Designing a nanobody against holo-[acyl-carrier-protein] synthase

The target is holo-[acyl-carrier-protein] synthase from Alphaproteobacteria: MILGIGQDVCDATRIRSTINRFGARFTHRIYTQNERNKCEARRNKVDCYARRFAAKEACSKALGVGFRKGVFFKDIEVVNISTGKPTLKLSGGALLRLQSLCPSGLNPSIELSITDDRRLAFAIVIVSGIEKSFS

The starting nanobody, numbered sequentially along its chain: EVQLVESGGGLVQPGGSLRLSCAASDYTLRLDAMGWYRQAPGKGREFVAAITLGGITKYADSVKGRFTISRDNSKNTVYLQMNSLRAEDTAVYYCAAISFAGGLTWYWGQGTQVTVSS

Here is the predicted structure of the unmutated complex.
Amino acid sequence: MILGIGQDVCDATRIRSTINRFGARFTHRIYTQNERNKCEARRNKVDCYARRFAAKEACSKALGVGFRKGVFFKDIEVVNISTGKPTLKLSGGALLRLQSLCPSGLNPSIELSITDDRRLAFAIVIVSGIEKSFS
Amino acid sequence: EVQLVESGGGLVQPGGSLRLSCAASDYTLRLDAMGWYRQAPGKGREFVAAITLGGITKYADSVKGRFTISRDNSKNTVYLQMNSLRAEDTAVYYCAAISFAGGLTWYWGQGTQVTVSS
């Protein structure tokens, strides 16, 4: 059962301009330490940040609240699972929102897809209710 | 296998209080959030309250001001202090937890009955 969907397009040139203007004040406000460590190690740092920005925006839309009511950018972290696939780790207000969306008998799950085309990063996030698995 | 074990349910008169507890069997597992849901007879399971590892809380509107959630991170235990209980609070209360330690994993307790009756 789909509980929410969100998508976003992030122009990497806008991310570059914002980083040039605000530097660490922007990156420390928007990205987790793990995300900054990963992006700063990349040859194209700005694309790494743009992909994560799009993912965070898409997730906030999928949760149905945006960046309001205690949901912050750093509450939505892009991480890789063991297969290398990007996914999301939620904390703070974003996690509480996900937890509160659970319909009867279902567990929330979250899926992320990111792609790039030239300077644009595209992200889609789907929040689903899945039948409770056996413990 | 992580198990959540609830306690503290029972029979109470309207206006009374109860304190629910829920402990995870594995103290070392990172539980990014813990919380409570409830299910009244013939109704769907509804959110009651949740608390993150960092202490941020959320409450259902129906319980704000009457219920207080807290957690002891060293014991992986969550508590629900329920005050000013009403007949409509009668339900099975389920503990729930979320972990991202090995990908998104959702845990449920078996539930504890709370009955508010004169």

All structures and outcomes here come from comparing computed models, and none from measurement.

The first candidate changes the binder's threonine 52 to isoleucine in CDR2, where the threonine rests against the target's Gly92 and Leu96. Would it outcompete the starting design, our initial incumbent? No, it is predicted to lose badly, with no reliable placement on the target. The bulkier side chain may crowd the helix it faces, or the hydroxyl may be missed.

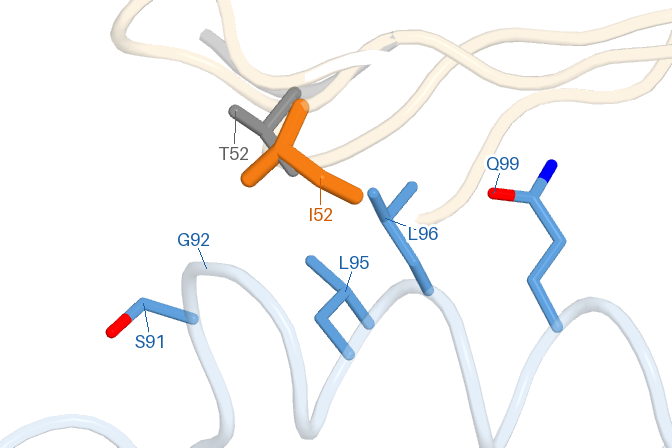
Threonine 52 to isoleucine is overlaid on the earlier pose near the target's Gly92 and Leu96, with the old side chain gray, the new one orange and target residues blue. In every panel, a dashed line is a polar contact in that particular model; the description keeps to bonds found in a majority of the models.

Take alanine 50 to proline, threonine 57 to serine and phenylalanine 100 to tyrosine together. In CDR2, Ala50 grazes the target's Leu96 and Gln99, and Thr57 grazes Leu96; in CDR3, Phe100 lies against its Lys89, Leu90 and Leu95. Do these edits compromise recognition? Yes, severely, in the prediction, which finds no dependable binding arrangement. Proline could distort its strand, but no edit can be singled out.

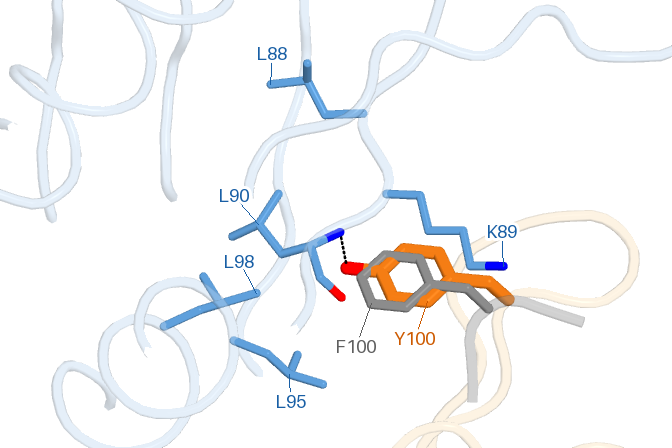
Phenylalanine 100 to tyrosine is shown near the target's Lys89, Leu90 and Leu95.

Another candidate combines alanine 33 to serine in CDR1, isoleucine 56 to leucine in CDR2 and isoleucine 98 to valine in CDR3. The old residues touch the target's Leu95, its Leu96, and its Leu95 and Gln99, respectively. What is the net effect on binding? A large predicted gain, making this the incumbent. Ser33 keeps Leu95 and hydrogen-bonds to Gln99, Leu56 adds Gly92, and Val98 retains only Gln99, which the binder's Phe47 now also meets. The helix may sit more comfortably, though the credit cannot be divided among the edits.

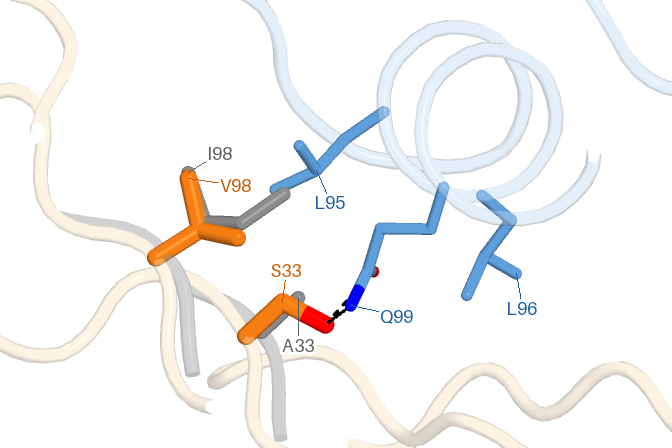
Alanine 33 to serine and isoleucine 98 to valine appear beside the target's Leu95, Leu96 and Gln99.

Consider serine 33 to valine, leucine 56 to isoleucine and leucine 104 to alanine. Ser33 engages the target's Leu95 and Gln99, Leu56 its Gly92 and Leu96, and Leu104, in CDR3, its Ser109. Would this candidate outcompete the incumbent? Plausibly not; the predictions look evenly matched, so the incumbent stays. The nanobody docks differently, however: Val33 meets the target's Ile5 and Ile124, Ile56 meets Ile2 and Leu3, and Ala104 forms a backbone hydrogen bond with Ser113. The tie therefore does not show that the original site tolerates these edits.

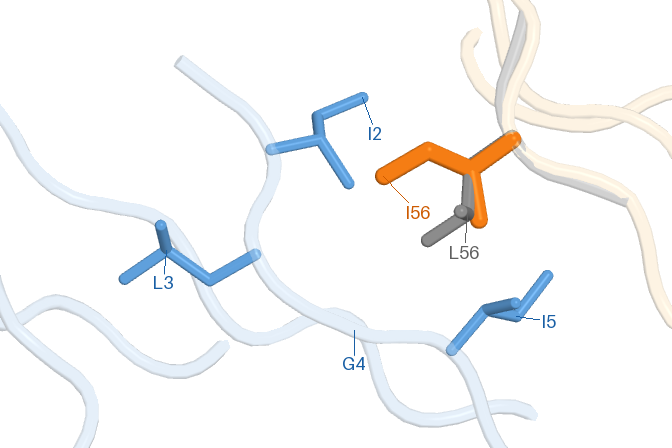
Leucine 56 to isoleucine is shown by the target's Ile2 and Leu3, with the old binder superimposed on the candidate's pose.

Ala50 only brushes the target's Leu96 and Gln99. Does changing alanine 50 to tyrosine compromise recognition? Yes, predicted recognition suffers greatly. The ring reaches Gln99 and the binder's Phe100 picks up the target's Leu88, but framework Tyr37 loses its hydrogen bond to the Gln99 backbone, and Phe47 leaves Gln99 and Ser100. The ring probably props the helix away from the framework.

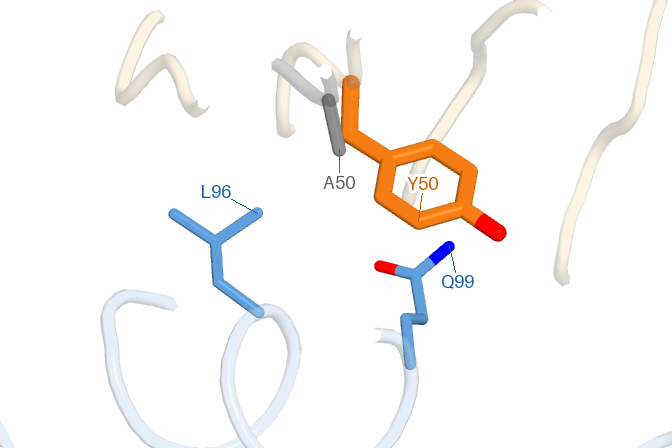
Alanine 50 to tyrosine is drawn with the target's Leu96 and Gln99.

The binder's Lys58, in CDR2, lies along the target's Leu96 and Ser100. What is the net effect of changing lysine 58 to proline? A large loss in predicted binding. Proline keeps only Leu96, while the binder's Phe47 loses Gln99 and Ser100 and its Thr52 loses Gly92; Leu104 gains the target's Leu98. Proline lacks lysine's reach and a backbone hydrogen-bond donor, so it may both uncover the helix and unsettle its own strand.

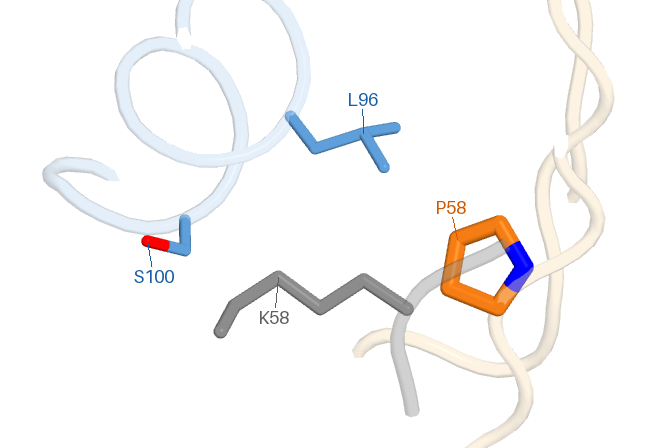
Lysine 58 to proline is shown against the target's Leu96 and Ser100.

Leu104 rests on the target's Ser109. Would a candidate changing leucine 104 to tyrosine outcompete the incumbent? No, it is predicted to lose. Tyr104 hydrogen-bonds to the backbone of the target's Leu88 and Leu90 and touches Leu98 and Ile110, while the binder's Phe100 gains Val79 and Leu88. Yet the binder's Phe47 and Val98 both leave Gln99, suggesting that the new contacts come at the cost of the central fit.

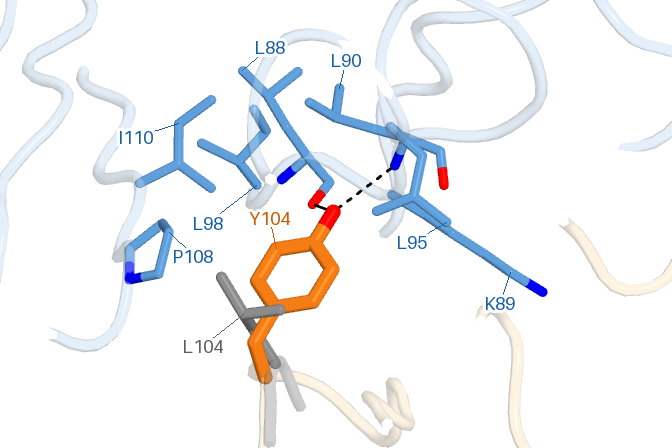
Leucine 104 to tyrosine sits among the target's Leu88, Leu90, Leu98 and Ile110.

Ser33 touches the target's Leu95 and hydrogen-bonds to Gln99. Does changing serine 33 to glutamate compromise recognition? Yes, the predicted damage is severe, and no convincing complex emerges. A longer, charged side chain probably fits poorly so close to a hydrophobic leucine.

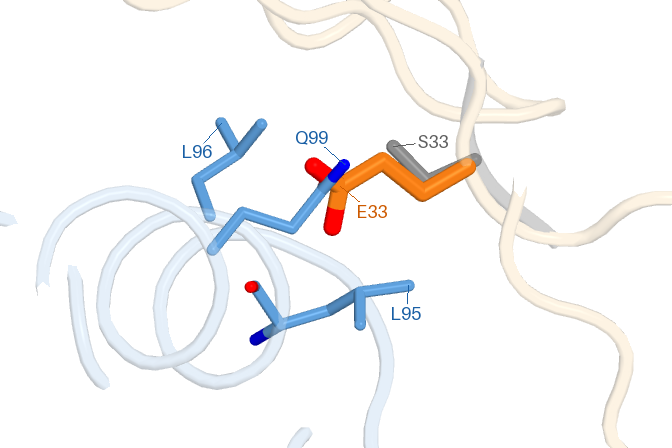
Serine 33 to glutamate is overlaid on the earlier pose by the target's Leu95 and Gln99.

Now combine aspartate 32 to phenylalanine, threonine 57 to valine and phenylalanine 100 to leucine. Asp32, in CDR1, skims the target's Lys89 and Leu95, Thr57 skims Leu96, and Phe100 covers Lys89, Leu90 and Leu95. What is the net effect? A heavy predicted loss, with the docking left uncertain. Removing either the acid or the ring at 100 could matter, but this candidate cannot separate the causes.

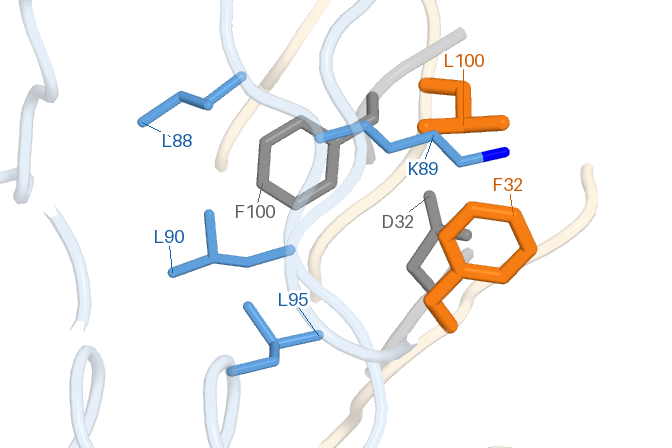
Phenylalanine 100 to leucine and aspartate 32 to phenylalanine appear near the target's Lys89, Leu90 and Leu95.

Take aspartate 32 to glutamate, valine 98 to isoleucine and leucine 104 to valine. Asp32 is just within reach of the target's Lys89 and Leu95, Val98 touches Gln99, and Leu104 touches Ser109. Would this candidate outcompete the incumbent? No, it is expected to fall far behind. Glu32 forms a salt bridge with Lys89 and Ile98 adds Leu95, while Val104 loses Ser109 and only grazes Pro108. These contacts do not readily explain so large a drop, and a new salt bridge is no guarantee of improvement.

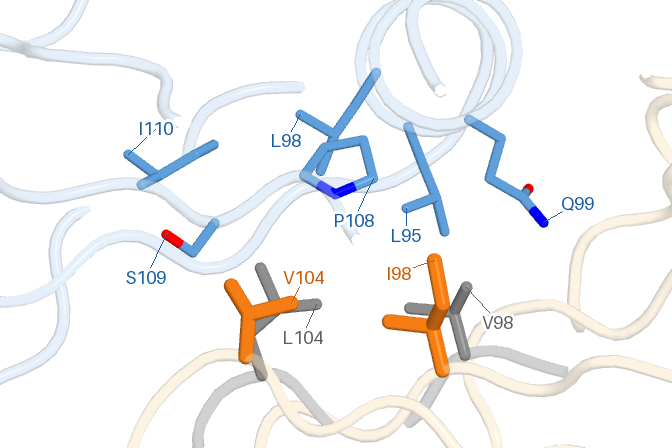
Valine 98 to isoleucine and leucine 104 to valine are drawn with the target's Leu95, Gln99, Pro108 and Ser109.

Does changing serine 33 to lysine, where the serine meets the target's Leu95 and Gln99, compromise recognition? Yes, predicted recognition falls sharply, and the nanobody cannot be placed with confidence. Since both charges fare badly, the likely problem is size or charge burial, whatever the sign.

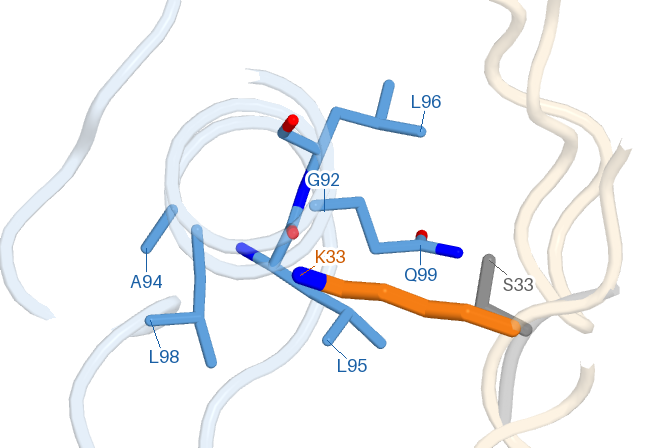
Serine 33 to lysine is overlaid on the earlier pose near the target's Leu95, Leu96 and Gln99.

Phe100 spans the target's Lys89, Leu90 and Leu95. What is the net effect of changing phenylalanine 100 to isoleucine alone? Modelled binding drops steeply. Isoleucine keeps Lys89 and Leu95 but misses Leu90. The binder's Leu104 trades Ser109 for Leu98, and its Arg45 stops resting on Ser104. Hydrophobicity alone seems insufficient; phenylalanine's particular shape probably matters.

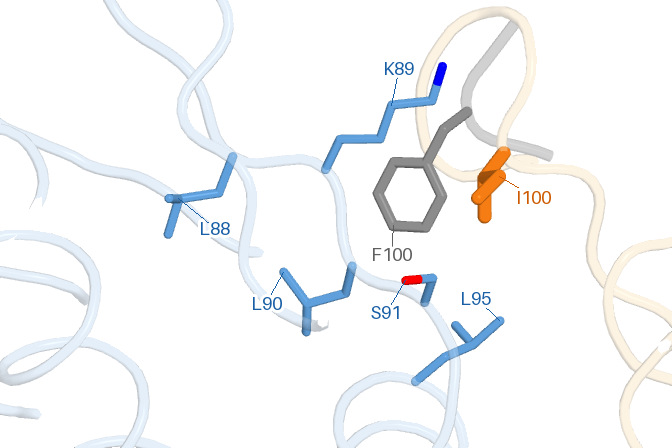
Phenylalanine 100 to isoleucine is shown with the target's Lys89, Leu90 and Leu95.

Changing serine 33 to glycine removes the side chain that touches the target's Leu95 and bonds to Gln99. Would this candidate outcompete the incumbent? Yes, it is predicted to win, and it becomes the incumbent. Gly33 makes little contact, but the binder's Met34 backbone now hydrogen-bonds to Gln99, Ala50 settles against Gln99, and Trp106 gains Leu98. Some packing goes: binder Arg45 with Ser104, Leu56 with Leu96, and Val98 with Gln99. The vacated space probably lets Gln99 reach the binder's backbone.

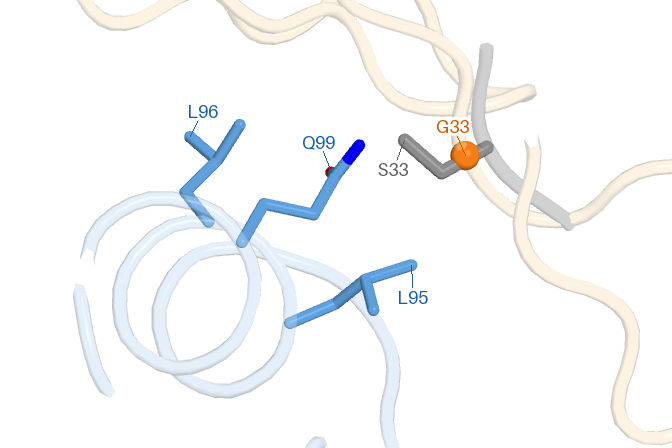
Serine 33 to glycine is drawn beside the target's Leu95, Leu96 and Gln99.

Consider glycine 33 to leucine, threonine 52 to alanine and leucine 56 to isoleucine. Gly33 lightly touches the target's Leu95 and Gln99, Thr52 meets Gly92 and Leu96, and Leu56 meets Gly92. Do these edits compromise recognition? Yes, the prediction is far poorer and yields no trustworthy arrangement. Crowding at 33 would fit the earlier results, but the other edits may contribute.

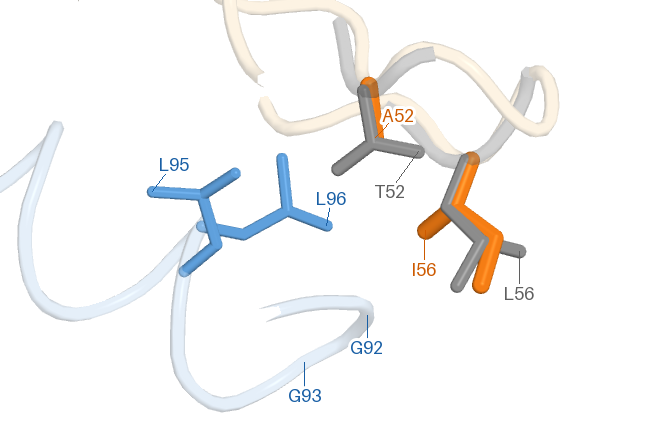
Leucine 56 to isoleucine and threonine 52 to alanine are overlaid on the earlier pose near the target's Gly92 and Leu96.

Asp32 makes only glancing contact with the target's Lys89 and Leu95. What is the net effect of changing aspartate 32 to serine? A large predicted loss, leaving no well-defined complex. Such faint contacts do not explain it; aspartate may instead help shape CDR1.

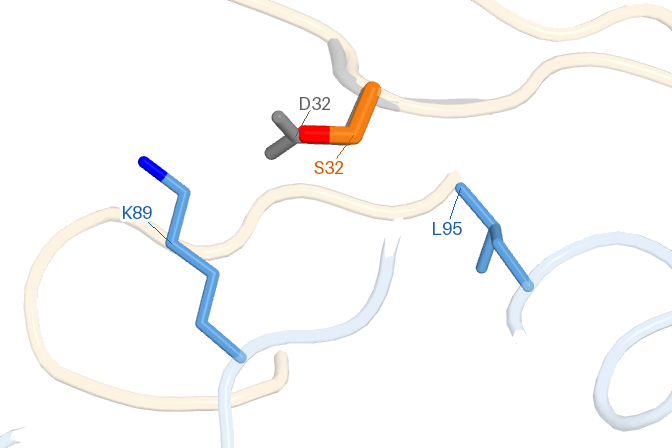
Aspartate 32 to serine is overlaid on the earlier pose by the target's Lys89 and Leu95.

The best design carries Gly33, Leu56 and Val98, has a confidently modelled interface, and is predicted to bind far better than the start: EVQLVESGGGLVQPGGSLRLSCAASDYTLRLDGMGWYRQAPGKGREFVAAITLGGLTKYADSVKGRFTISRDNSKNTVYLQMNSLRAEDTAVYYCAAVSFAGGLTWYWGQGTQVTVSS

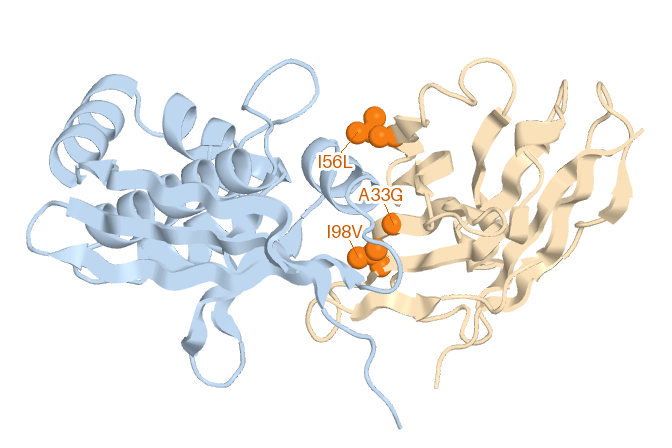
The final complex shows the target in pale blue and the binder in pale orange, with side chains that differ from the start as orange spheres.

The predictions favor a binder that cradles the target's helix at Leu95, Leu96 and Gln99. They favor room around Gln99, with glycine at binder position 33 and alanine at 50, and hydrogen bonds to it from the Met34 backbone and Tyr37. Phe47, Thr52 and Lys58 line the helix, while Leu56 and Val98 are supported only as part of a combined edit. Phe100 covers the target's Lys89, Leu90 and Leu95, and Leu104 meets Ser109 and Ile110. Trp106 and Trp108, never varied, add broad aromatic contacts and hydrogen bonds around the target's Asn107 and Pro108.

The predictions also favor keeping the binder's Asp32, despite its faint contacts. They argue against long or charged side chains at 33, tyrosine at 50 or 104, isoleucine at 52 or 100, and proline at 58. On this surface, added contacts seem worth little if they disturb the fit around Gln99.